Engineer: The target is a bacterial HIT domain-containing protein: MATVFSMIINGDIPGRFVWKDDTAVAFLTINPVTPGHVLVVPREEIDHWEQVDPSVFAHLTAVSQTIGTATRDAFDAPRMGLLIAGLEVPHLHIHVFPAHSLETFDLALAEKDPDPAALDDAAARIRAALRSAGHTEHVAD

The starting minibinder is: DEEEIARDSVLFLLRQFYPDEDDIEIEKAEFDSDEDVFVIEARAGGKRMKFLVSPRGDPQAAKILR

Predicted complex (target, then binder):
């Protein structure tokens, strides 16, 4: 058994990727708190964020910042949220999302059955913003 | 109930990953009390899959069966 995130990373089930590098990937969550909600995930199955190699965590943070900048512009958001919960899947993932209020940070209010076309649109907008920012080599098609 | 939540979570996950498939089906659901998870077997996209789902309805792990 692999985590559902490892299944996505390995291509065993589909993902809406916006970023790939040797250490990390990022893809749209299927349960967004707002449009543009992305998960930044290490390729290695590491459960607890406080136990990860500091260099890997620094890299994940840098990727999260890059995606957050592109996503804020693409969605004209007042803030970008950055959150680690870790209670859903035992695989480290950083939530990066447009934030409109403190209520946006409540993961329990995430959409359970979003329109797939809305997720496709969000992915396309983030990919375009990342390409415009000079990250074409990391953007997944 | 928790089983229904677990079944729905897998159904919704598969609908997101296979949005053009009409025959997404949950084939089996069973609670594993030793691991405190639901074991859900499902079919989508021409594949059979097994999911481990928390009692809260979070799909945590999976495996392709075919």
């Amino acid at each position: 058994m692999a985590t559902v995130f490892s299944m996505i990373i390995n291509g065993d089930i589909p993902g809406r990727f916006v970023w790939k590098d040797d250490t990390a990937v990022a893809f749209l969550t299927i349960n967004p708190v707002t449009p543009g909600h992305v998960l930044v995930v290490p390729r290695e199955e590491i459960d607890h964020w406080e136990q990860v190699d500091p260099s890997v965590f620094a890299h994940l943070t840098a990727v999260s910042q890059t995606i957050g900048t592109a996503t804020r512009d693409a969605f004209d958001a007042p803030r970008m949220g950055l959150l680690i919960a870790g209670l859903e899947v035992p695989h480290l993932h950083i939530h990066v999302f447009p934030a409109h209020s403190l209520e946006t940070f409540d993961l329990a209010l995430a959409e359970k059955d979003p329109d797939p076309a809305a997720l496709d649109d969000a992915a396309a907008r983030i990919r375009a913003a990342l390409r415009s920012a000079g990250h074409t080599e990391h953007v997944a098609d | 109930d928790e089983e229904e939540i677990a079944r729905d979570s897998v159904l919704f996950l598969l609908r997101q990953f296979y949005p053009d498939e009409d025959d997404i089906e949950i084939e089996k659901a069973e609670f594993d009390s030793d691991e405190d998870v639901f074991v859900i077997e499902a079919r989508a996209g021409g594949k059979r899959m097994k999911f481990l789902v928390s009692p809260r309805g979070d799909p945590q792990a999976a495996k392709i069966l075919r």

Analyst: All structures and binding effects here are a prediction model's presumably reasonable guesses, not measurements.

Engineer: What happens with the binder swaps F to Y at position 51, D to L at 58, P to A at 59 and Q to E at 60?

Analyst: Predicted affinity falls sharply, so the starting design stays. Binder Q60 originally hydrogen-bonds to the backbones of target V4 and E88. Glutamate might be repelled by E88, but the new design has no reliable placement, and no single swap can be blamed.

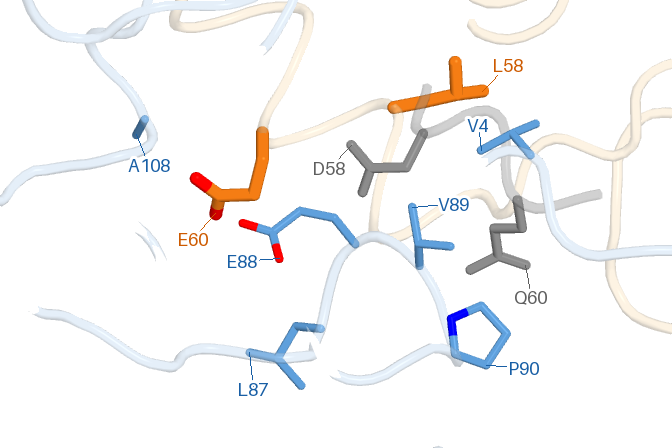
Q to E at 60 and D to L at 58 are overlaid on the earlier pose, with old side chains gray, new ones orange and target residues, including V4, E88 and P90, blue. The close-ups each come from a single predicted structure, whose polar contacts are dashed; only those that persist from model to model count as bonds in the text.

Engineer: What about F to N at position 12?

Analyst: Predicted binding is about level, and the swap is dropped. Phenylalanine rests against target K112 and D113, which the smaller asparagine only grazes. Binder R15 also loses its salt bridge to D113, suggesting these contacts are dispensable.

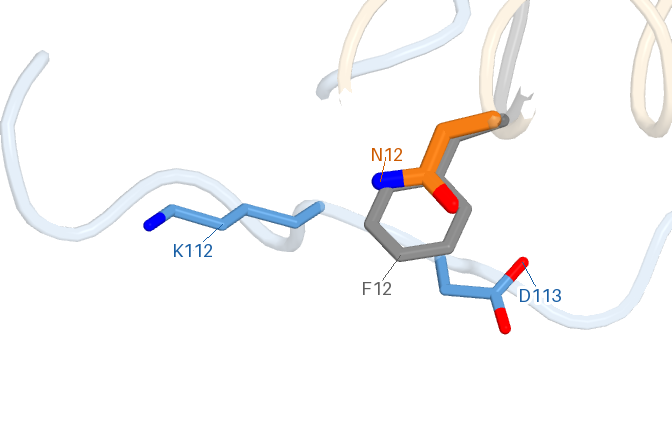
F to N at 12 is shown with target K112 and D113.

Engineer: And F to Y at position 12, L to V at 13, K to L at 47 and A to L at 61?

Analyst: The calculation strongly disfavors this design, and none is kept. Beforehand, binder F12 meets target K112 and D113, while binder L13, K47 and A61 touch target I30, D12 (faintly) and M1, respectively. Afterward the pose is too uncertain for contacts to explain the loss.

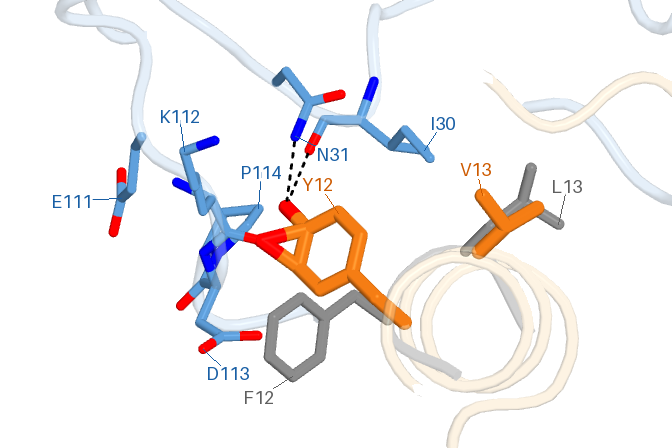
F to Y at 12 and L to V at 13 appear near target I30, K112 and D113.

Engineer: How does F to Y at position 17 fare?

Analyst: It is expected to enhance affinity, giving the best design so far. This helix residue keeps its ring against target I8, I13, P14 and I30 and now reaches G15, while binder Q16 gains a hydrogen bond to target D113. Tyrosine plausibly preserves the hydrophobic fit while extending it.

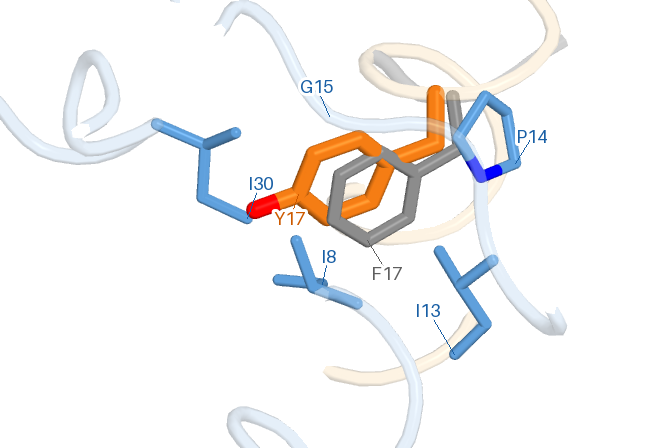
F to Y at 17 is shown among target I8, I13, P14, G15 and I30.

Engineer: What about L to A at position 13, R to G at 15, D to E at 58 and K to D at 63?

Analyst: Predicted affinity hardly moves, so these are left behind. Binder A13 nearly loses target I30, and binder G15 cannot form arginine's salt bridge to target D113. Positions 58 and 63 still touch target E88 and M1, respectively.

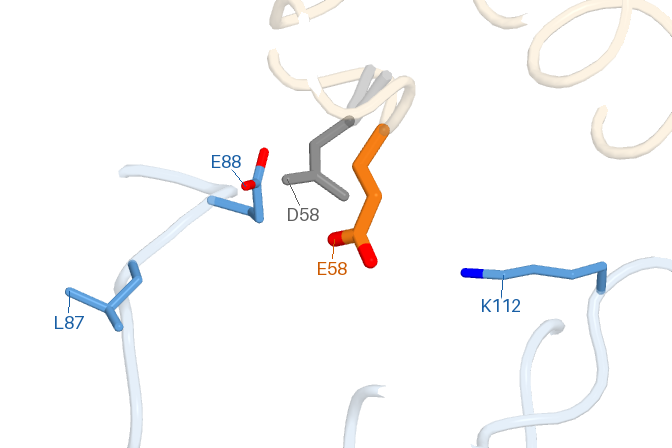
D to E at 58 appears with target L87, E88 and K112.

Engineer: And A to R at position 61?

Analyst: This is a better predicted binder, and R61 carries forward. On the binder's last strand, alanine touches only target M1. Arginine also lies along target A2 and T3, hydrogen-bonds to M1's backbone and forms a salt bridge with E45. Its longer reach may be what helps.

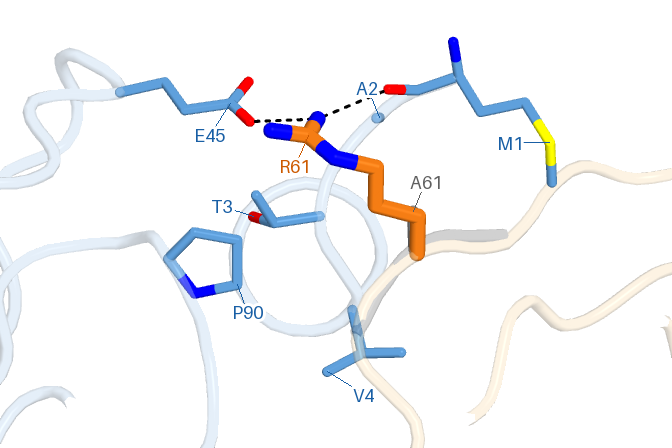
A to R at 61 is shown beside target M1, A2, T3 and E45.

Engineer: What do F to R at position 12 and L to F at 13 do?

Analyst: Together they are predicted to boost binding, and both are kept. Binder F13 extends from target I30 to V4 and I13, a hydrophobic patch that may suit a larger ring. Position 12 still touches target D113, though binder R15 loses its salt bridge there. Neither swap can be credited alone.

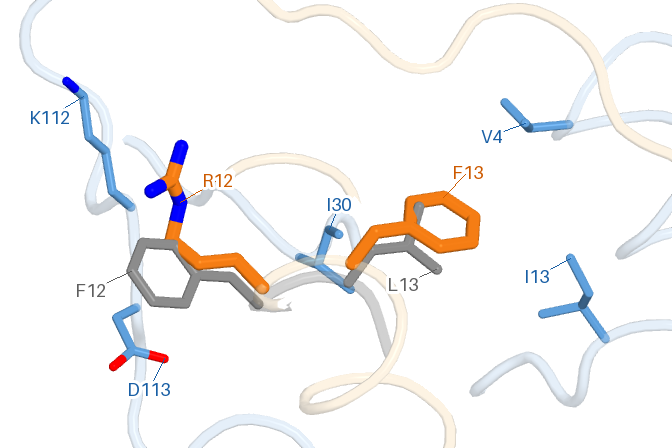
L to F at 13 and F to R at 12 appear with target V4, I13, I30 and D113.

Engineer: How about L to A at position 52 with P to L at 55?

Analyst: The calculation is indifferent, and neither is retained. Shortening strand residue 52 nearly removes its contact with target M1, while loop residue 55 has no lasting target contact either way.

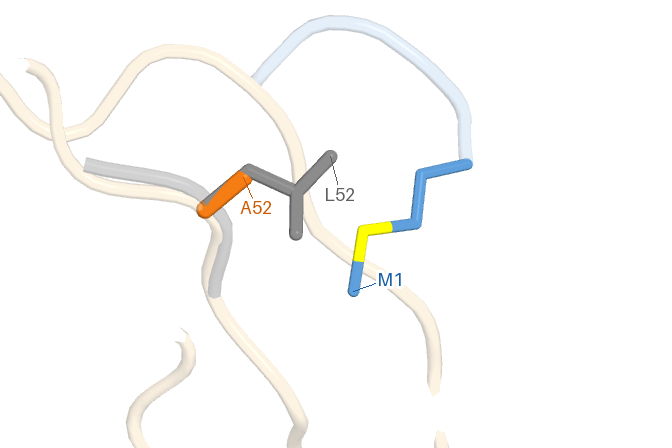
L to A at 52 is shown with target M1.

Engineer: What about Q to G at position 16, G to E at 46, M to Y at 49 and K to R at 63?

Analyst: Predicted affinity rises, and all four enter the best design so far. Binder Y49 keeps methionine's contact with target I13, adds M7 and hydrogen-bonds to D12's backbone, fitting its mixed hydrophobic and polar character. Binder G16 gives up target I30, D113 and P114 but retains the backbone hydrogen bond to R16.

Binder R12 gains a salt bridge to target D113, binder R63 still touches target M1, and position 46 stays off the interface. Binder Y17 loses target P14, and binder K47 and R56 lose hydrogen bonds to the target's backbone. The gains presumably outweigh the losses, but no swap is isolated.

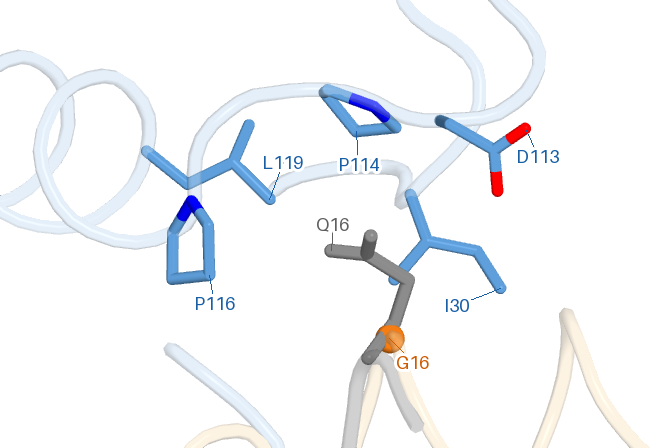
Q to G at 16 appears near target I30, D113 and P114.

Engineer: And L to A at position 52 by itself?

Analyst: Modelled binding is essentially unchanged, so L52 remains. Contact with target M1 fades again, suggesting that it contributes little.

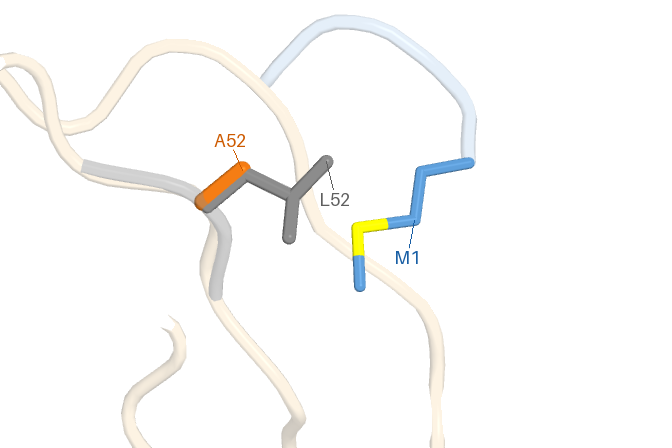
L to A at 52 is drawn beside target M1.

Engineer: What does R to K at position 61 do?

Analyst: Predicted affinity holds steady, and R61 stays. Lysine keeps target A2 and T3 but loses the M1 contacts and E45 salt bridge. A long, positive side chain therefore seems to matter more than arginine's particular bonds.

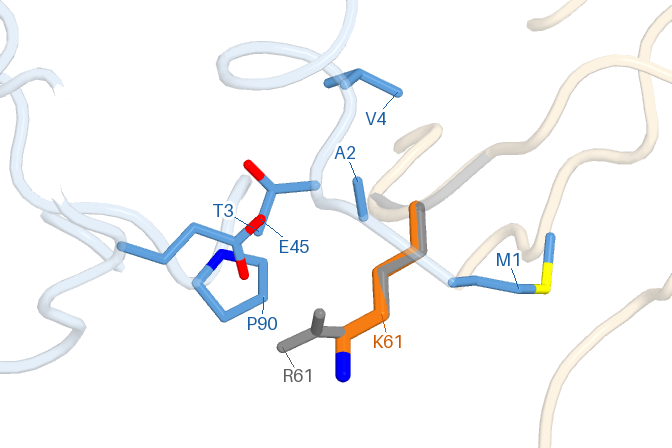
R to K at 61 is shown with target M1, A2, T3 and E45.

Engineer: How do Q to L at position 60 and A to N at 62 fare?

Analyst: They are expected to reduce affinity greatly and are discarded. Backbone pairing with target V4 and A2 survives, but leucine loses glutamine's hydrogen bond to the backbone of target E88. Asparagine puts a larger, polar group against hydrophobic target V4 and M7, where alanine meets M7. Either could be costly, and binder R12 also sits near the like charge of target K112.

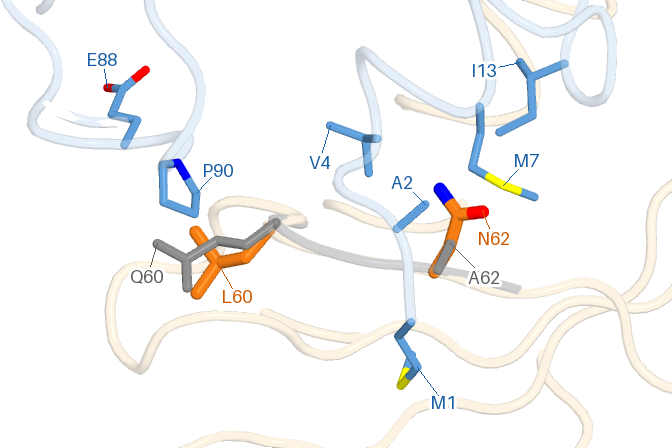
Q to L at 60 and A to N at 62 appear with target A2, V4, M7, E88 and P90.

Engineer: What about Y to M at position 18?

Analyst: It is a comparable predicted binder, so Y18 stays. Either loop side chain covers target P14, suggesting the ring is optional. Contacts gained elsewhere, including binder F51 against target I13, bring no evident benefit.

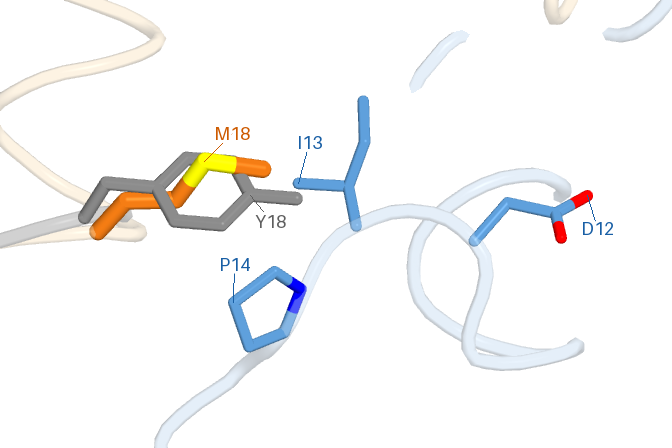
Y to M at 18 is shown near target D12, I13 and P14.

Engineer: And D to I at position 58?

Analyst: Computed affinity is about the same, and D58 remains. Acidic and hydrophobic side chains both lie against target E88, so this loop position seems permissive.

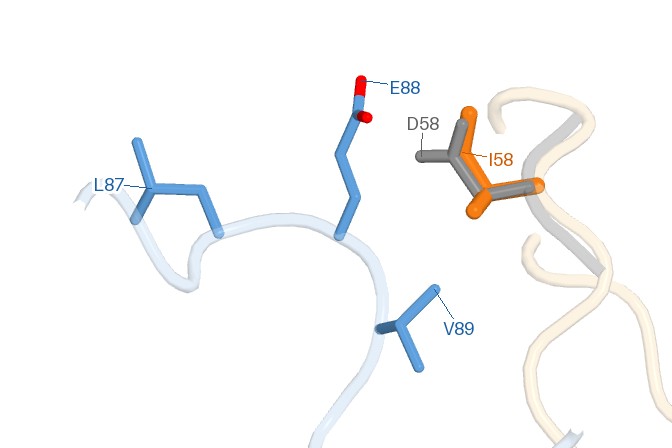
D to I at 58 appears beside target L87, E88 and V89.

Engineer: What happens with R to Q at position 56?

Analyst: The calculation has no real preference, leaving R56 in place. Arginine only brushes target L87, so little seems lost when glutamine makes no consistent contact.

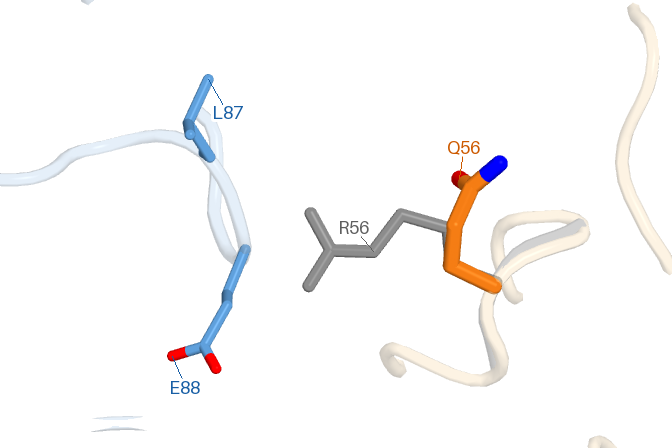
R to Q at 56 is shown with target L87 and E88.

Engineer: How about S to G at position 9?

Analyst: Predicted binding stays level, and S9 is retained. Neither residue at this helix position reliably reaches the target.

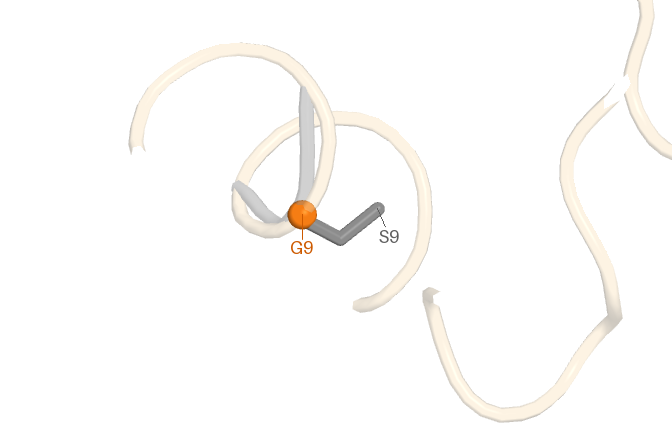
S to G at 9 is shown with no target residue close enough to draw.

Engineer: And E to R at position 4 with K to Q at 50?

Analyst: Little change in affinity is expected, and neither is adopted. Helix position 4 stays off the interface with either charge, while strand position 50 goes from resting on target M1 to skimming it.

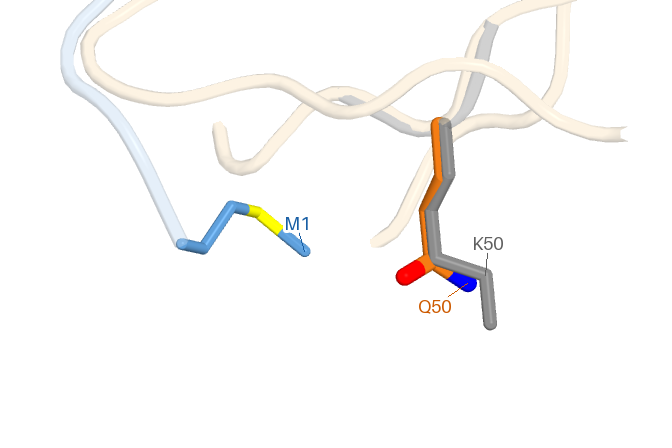
K to Q at 50 appears with target M1.

Engineer: What about D to P at position 22 with K to Q at 50?

Analyst: Predicted affinity is again similar, so the best design so far stands. Loop position 22 has no persistent target contact before or after, and loosening position 50 from target M1 again seems harmless.

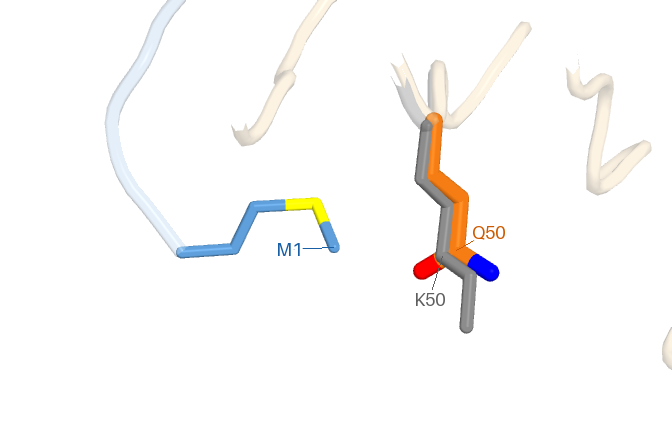
K to Q at 50 is drawn next to target M1.

Engineer: Which design is best overall?

Analyst: The one carrying R12, F13, G16, Y17, E46, Y49, R61 and R63, a far better predicted binder than the start, with a confidently modelled interface: DEEEIARDSVLRFLRGYYPDEDDIEIEKAEFDSDEDVFVIEARAGEKRYKFLVSPRGDPQRARILR

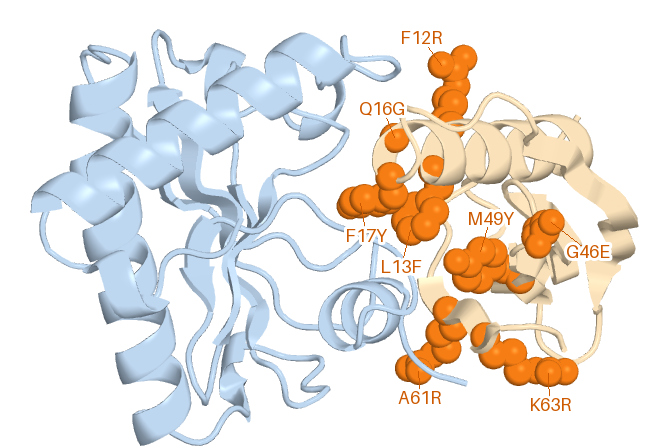
The whole final complex shows the target in pale blue, the binder in pale orange and side chains differing from the start as orange spheres.

Engineer: What does this target want from a binder?

Analyst: The predictions favor a strand whose Q60 and A62 pair with the backbone of target V4 and A2, with a long, positive side chain at 61 lying along target A2 and T3. They also favor tyrosine at helix position 17, against the target's hydrophobic I8, I13 and I30.

Aromatics at binder positions 13 and 49 near target I13, glycine at 16 and arginine at 12 facing target D113 are favored too, though only as parts of combined swaps. Binder positions 18, 50, 52 and 58 appear tolerant.

The predictions argue for keeping a neutral hydrogen-bonding side chain at 60 and a small one at 62. Glutamate or leucine at 60 and asparagine at 62 look best avoided, although each is disfavored only alongside other swaps. The combination of binder Y12, V13, L47 and L61 is likewise strongly disfavored.